Our target is a DUF4369 domain-containing protein from Nonlabens sp. YIK11.

The target sequence: MATFIVNAQDESGTVYLKDGTVKSGLVKSRFFGGFKFKSNESAEAIDYKASEVSGVDVDGKRYRSITIEDGKEINLLLWVEEGKKNLYLRSTTITTASMNGIPSFTTVITYYLEEGNKVTKLGRRLKKKEYSLFEDCPALIQKIKSKDIKRTDMEGIVRYYNQQCGD

The starting minibinder: SQLSRHEENKQNQIREAKRLMEIYKEKGTSKEEFKKILLERLPDADKETIDWFADVYERYRNQ

A model of the two together, with the target as the first chain:
Amino acid sequence: MATFIVNAQDESGTVYLKDGTVKSGLVKSRFFGGFKFKSNESAEAIDYKASEVSGVDVDGKRYRSITIEDGKEINLLLWVEEGKKNLYLRSTTITTASMNGIPSFTTVITYYLEEGNKVTKLGRRLKKKEYSLFEDCPALIQKIKSKDIKRTDMEGIVRYYNQQCGD
Amino acid sequence: SQLSRHEENKQNQIREAKRLMEIYKEKGTSKEEFKKILLERLPDADKETIDWFADVYERYRNQ
């Protein structure tokens, strides 16, 4: 086998600080969240915590610092649907026990729905008791019940709402 | 949704770390020596990530 060194690439990106300062430079994501920022290739890297920024735009993706877990945590989440209801995605990597003792690594996806100041934690599937989040749009509820929009398509559900529902 | 560059980089690190765990368990490599290998092969991984992989390796090698 060839010898490998695994590098995360620096990408051109923009950091939005909480004080309104906007910085452009090189961004490298961290495994457990957060990112490193350099103003240029030779500059010292700065570790920005989610609590220190409003967001990061990099690689055509928008990340925003969202307060979750009833105010206990601020996390930098991927902004996947924008509108009257904002949808954010959190990707978490965990280890699981394998039958043979070989390590297994599993990605867990969690969605967070933001409207106004309220943030609601959702799984990959919209539960029936969560239909109330979209009750002002009967057309969407009908499409979910008829399976024209699947309950496992959280991004499609929120996209439909933002495009077809609301004021 | 599409994999971001961030998620892709994470998966690359996981894939390499797992490959190394299997190789070096067979060689009887200690956790501390494995940590040095991780630092060399995953230069962009921070201390928290390296420590995490090393802990997973130690549990794996002790089976």

Every structure and binding effect we discuss is computed, and none is measured.

With Q2N, Y60E and Q63F installed, our first variant is predicted to be a far poorer binder than the starting design, our baseline. It has no reliable docked position. In the baseline, the binder's Y60 lies against target G101, I102 and P103, and its Q63 hydrogen-bonds to the backbone of G101. Putting a charge on that nonpolar patch may be costly, though we cannot separate the edits.

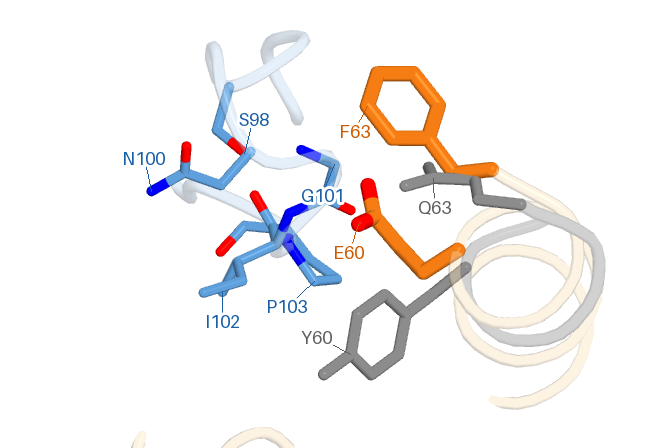
Q63F and Y60E are overlaid on the earlier pose near target G101, I102 and P103, with old side chains gray, new ones orange and target residues blue. These views use one predicted model apiece and draw its polar contacts as dashes; the text follows the consensus of the predictions, so the two can differ.

Once N12R, I14V and V56I are introduced, the predicted interaction strengthens. On the binder's first helix, R12 rests against target V6, which asparagine only grazed, and V14 keeps its predecessor's contacts with target F31 and F105. On the third helix, I56 still meets target T95 and P103, and now reaches F105. The extra carbon plausibly fills out this hydrophobic patch. All three edits enter the baseline.

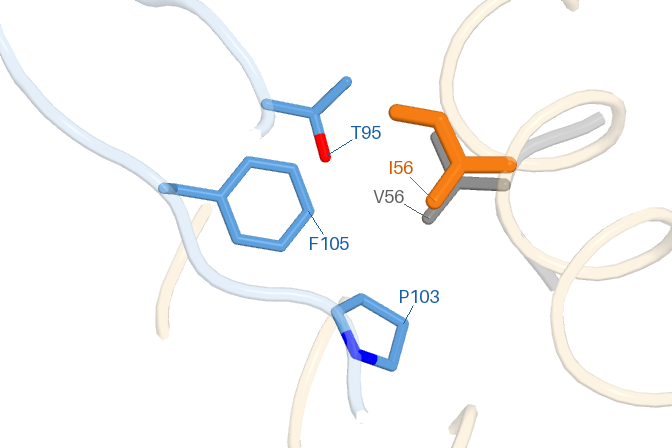
V56I is shown with target T95, P103 and F105.

For S4D, K10I and K18R, the computed change in binding is a large decrease, and no convincing pose emerges. The binder's S4 and K18 sat against target K61 and F105, respectively. Its K10 both touched target F31 and hydrogen-bonded to the backbone of S91. An isoleucine side chain cannot make that bond, which may be part of the problem.

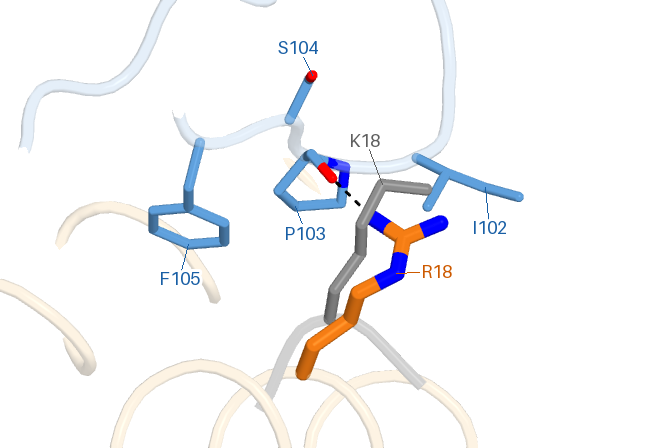
K18R appears beside target I102, P103, S104 and F105.

Looking at H6Y, E7R and Q13A, the predicted verdict is strongly unfavorable. The binder's H6 lay against target S29, and E7 hydrogen-bonded to target S91, while Q13 made only glancing contact. Longer side chains at 6 and 7 could crowd this strand surface, but without a dependable pose that remains a guess.

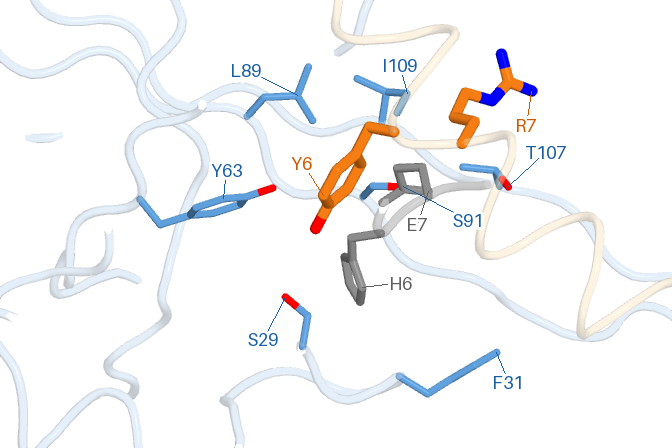
H6Y and E7R are laid onto the earlier pose, near target S29, F31 and S91.

With K10R, V14L and R19K in place, we expect a much weaker binder. R10 stays against target F31 but trades the S91 backbone bond for bonds to the F31 backbone and T93. L14 adds contact with target T93, and position 19 loses a marginal touch. Elsewhere, the binder's N9, R12 and D44 lose packing against target A8, V6 and N7. Perhaps extra bulk in the center loosens the edge.

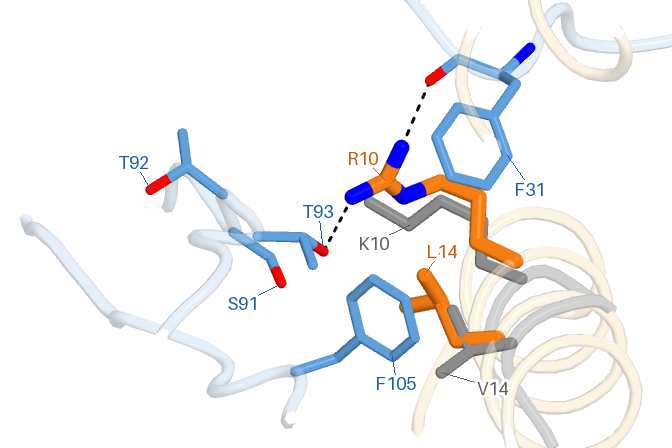
K10R and V14L are drawn with target F31, S91, T93 and F105.

Once we make H6M, M21V and Q63Y, the modelled interaction weakens sharply, and the binder finds no clear placement. Its H6 touched target S29, and Q63 touched G101. Its M21 reached target P103 and F105, a span that the shorter, branched valine may be unable to cover.

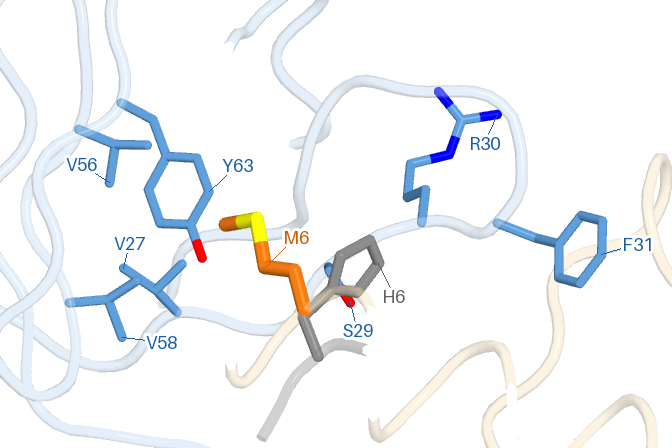
H6M is shown near target S29, R30, F31 and Y63.

For H6N, D44V and I56K, predicted binding drops steeply, again without a trustworthy pose. The binder's H6 is replaced beside target S29, and its loop residue D44 gives up the carboxylate that paired with target K28. Lysine at 56 would bring a charge against target P103 and F105, which seems a poor match.

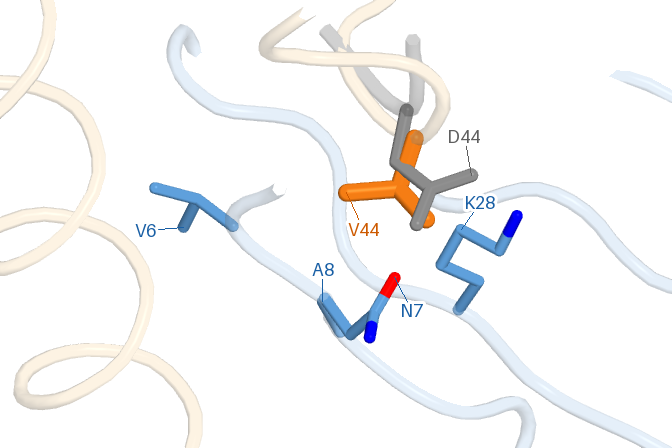
D44V appears with target V6, N7, A8 and K28.

Looking at P43M and E48Y, the computed verdict is heavily unfavorable. The binder's P43 leaned on target I5, and E48 on target F32. Removing proline may relax the loop's shape, but we have no credible new pose, and the old contacts alone do not explain the loss.

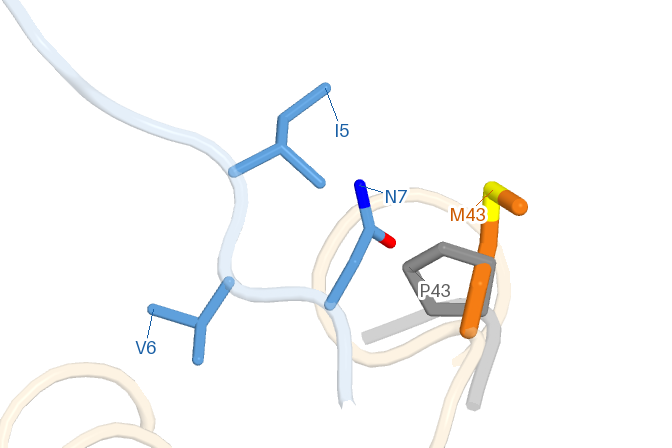
P43M is overlaid on the earlier pose beside target I5, V6 and N7.

With E48G, I56N and Y60H installed, the binder is predicted to be far inferior and fails to settle on the target. All three edits fall on its third helix. Glycine removes the side chain that met target F32 and tends to destabilize helices. Asparagine and histidine offer less hydrophobic surface around target P103, so both fold and packing may suffer.

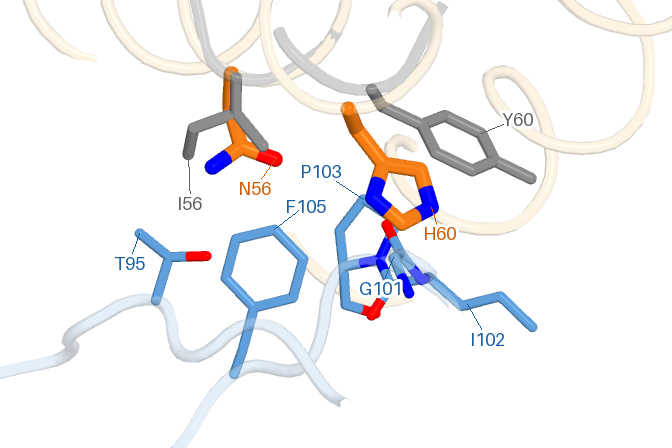
Y60H and I56N are laid onto the earlier pose near target T95, I102, P103 and F105.

Once R12E and T49Y go in, the predicted interaction becomes much weaker, with no well-defined complex. Glutamate shortens the binder side chain that lay on target V6 and reverses its charge. Tyrosine puts a large ring where a small threonine met target F31. Either could be responsible.

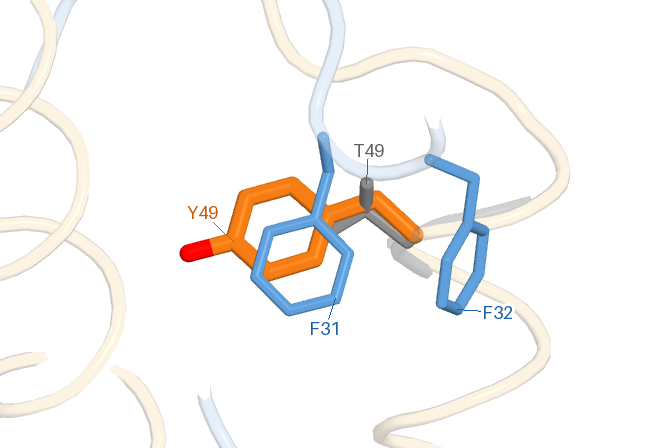
T49Y is drawn beside target F31 and F32.

For S4T and L42I, computed binding increases. The binder's T4 keeps serine's contact with target K61 and adds L78, as we might expect from an extra methyl group. Position 42 has no consistent target contact before or after. The gain comes even though R12 leaves target V6, P43 leaves target I5, and D44 loses its salt bridge to target K28, so contacts explain it only partly. We carry both edits forward.

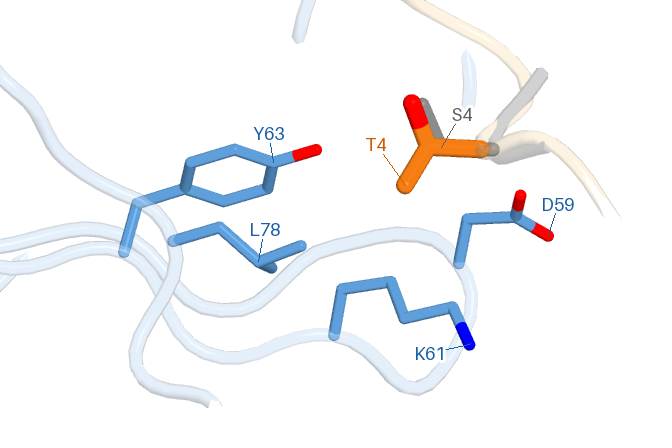
S4T is shown with target D59, K61, Y63 and L78.

Looking at Q13H, P43E and I56V, the predicted verdict is unfavorable. Binder position 13 only brushes target F31 either way, and E43 loses proline's contact with target N7. V56 keeps target T95 and P103 but no longer reaches F105. This mirrors what we saw with V56I and supports isoleucine here, although neither variant isolates it.

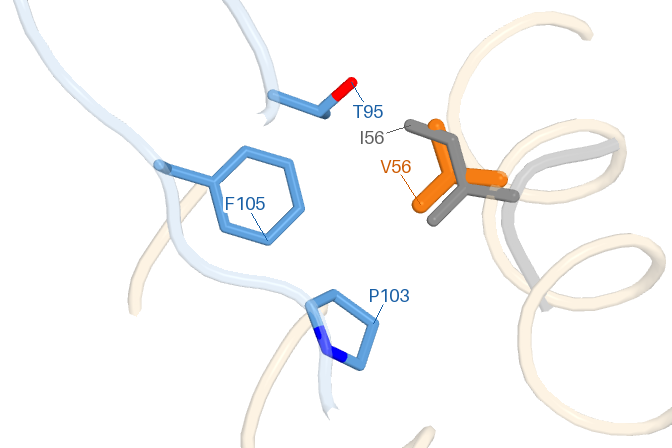
I56V appears with target T95, P103 and F105.

With N9L, K10N and R12Q installed, we expect an inferior binder. L9 still meets target A8, and Q12 merely grazes target V6. N10 stays on target F31 but bonds to its backbone instead of that of S91. Both posed replacements of K10 lose the S91 bond, suggesting that lysine's reach and amino group suit this spot.

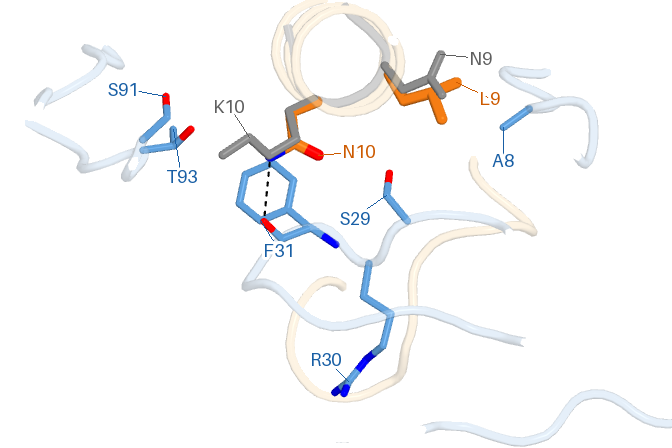
K10N and N9L are drawn near target A8, F31, S91 and T93.

Once E7D, R41F and F53V are introduced, the modelled interaction weakens greatly. The binder's D7 preserves the hydrogen bond to target S91, and position 41 has no lasting contact in either form. V53, however, loses the ring that touched target F105, and binder D46 loses its salt bridge to target R30. The missing aromatic packing is a plausible contributor.

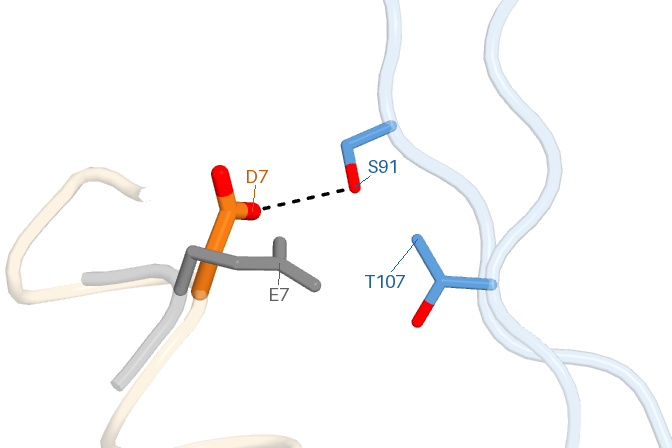
E7D is shown with target S91 and T107.

For E7L and T49F, predicted binding decreases. The binder's L7 exchanges the bond to target S91 for packing on T107 and I109, while F49 stays against target F31. The binder shifts, gaining contacts with target L78 and L89, but its T4 leaves target K61 and its R5 loses the salt bridge to target E11. The new hydrophobic contacts apparently do not compensate.

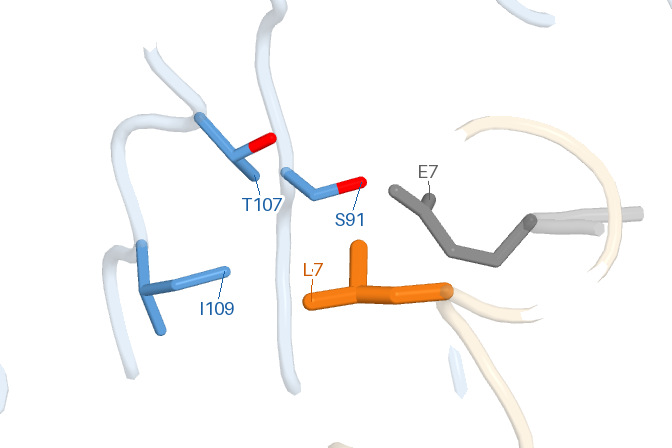
E7L appears beside target S91, T107 and I109.

Looking at Q2L, L3E and D44M, the computed verdict is favorable. The binder's L2 settles onto target L89 and I109, a hydrophobic pair its glutamine did not engage, while E3 just brushes target K61. M44 lies along target V6, N7 and A8, replacing the bond to the A8 backbone with a backbone-to-backbone bond to V6. Binder S1 and R12 also gain bonds to target E155 and the N7 backbone. Better packing at both sites may explain the gain, and all three edits join the baseline.

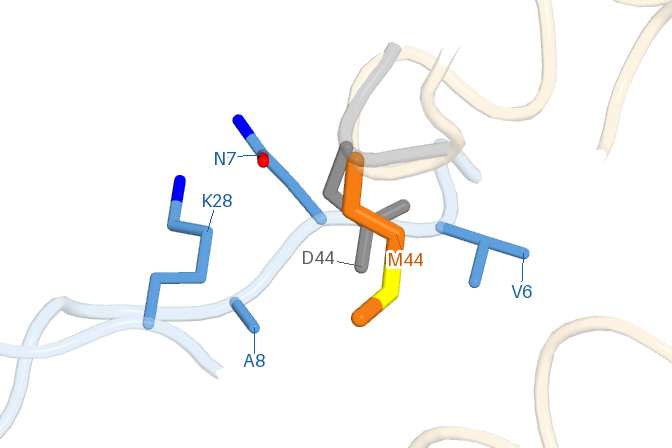
D44M is drawn with target V6, N7, A8 and K28.

With R5Y and R12H in place, the binder is predicted to be far weaker. Its R5 formed a salt bridge with target E11 and contacted D59, whereas Y5 holds on to nothing consistently. H12 keeps target V6 but loses the N7 backbone bond. The pose moves, and the binder's N-terminus loses contacts with target E155, L89 and L78. Arginine at 5 may anchor that end to the acidic patch.

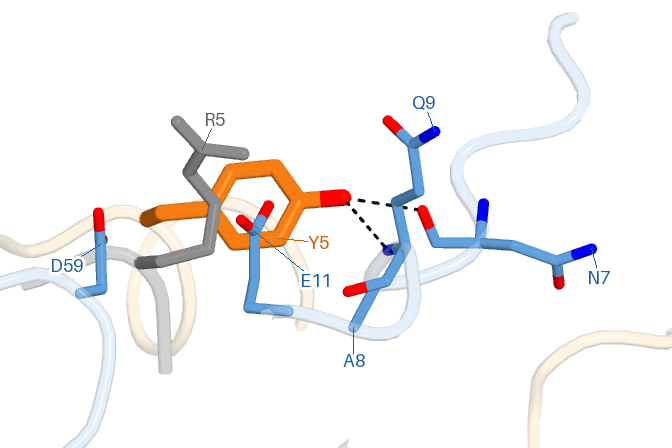
R5Y is shown near target Q9, E11 and D59.

Once L2F, R41K and F53Y are introduced, the predicted interaction weakens drastically, leaving no reliable pose. In the baseline, the binder's L2 fits against target L89 and I109, R41 bonds to the backbone of target F4 and V6, and F53 touches target F105. The edits look conservative, but a bulkier ring, a lost guanidinium or an added hydroxyl could each upset the fit.

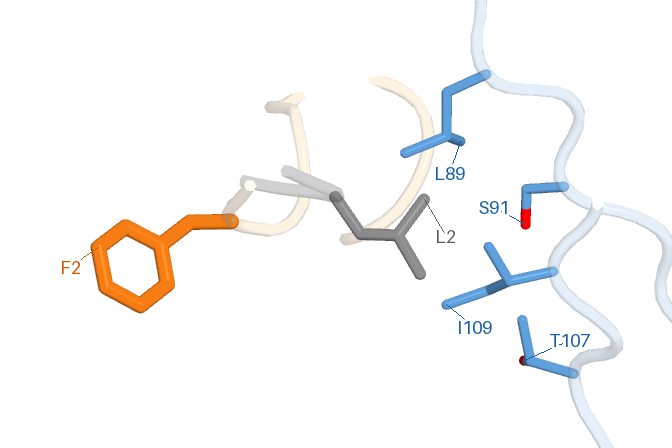
L2F is overlaid on the earlier pose near target L89, S91, T107 and I109.

Our best design therefore carries Q2L, L3E, S4T, N12R, I14V, L42I, D44M and V56I. It is predicted to bind far better than the start, with a confidently modelled interface.

Its sequence: SLETRHEENKQRQVREAKRLMEIYKEKGTSKEEFKKILLERIPMADKETIDWFADIYERYRNQ

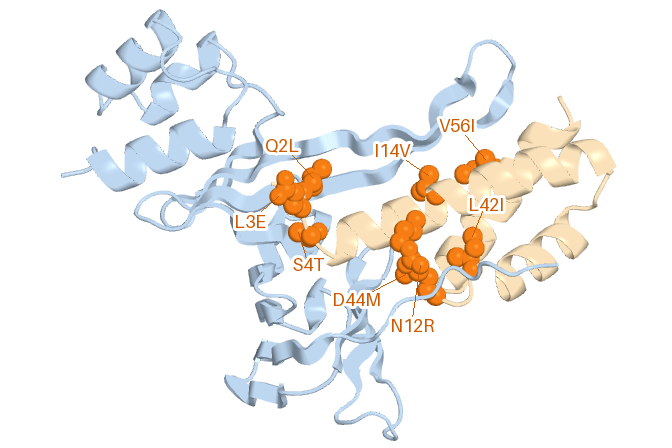
The final complex shows the target in pale blue and the binder in pale orange, with side chains that differ from the start as orange spheres.

So what does this target want? The predictions favor hydrophobic cover over target F31, F32, P103 and F105, supplied by binder V14, M21, W52, F53, I56 and Y60. They favor leucine at binder position 2 against target L89 and I109, and threonine at 4 against K61 and L78. Along target V6 to A8, they favor the binder's R12, P43 and M44. Around this packing, they favor keeping polar partners: binder R5 with target E11 and D59, binder E7 and K10 with target S91, and binder D46 and E48 with target R30.

The predictions disfavor variants with polar or charged replacements at binder positions 56 and 60, large rings at 2, 5 or 49, or substitutions at 6, 10 and 53. Since every variant combines edits, we should treat these preferences for single positions as inferences.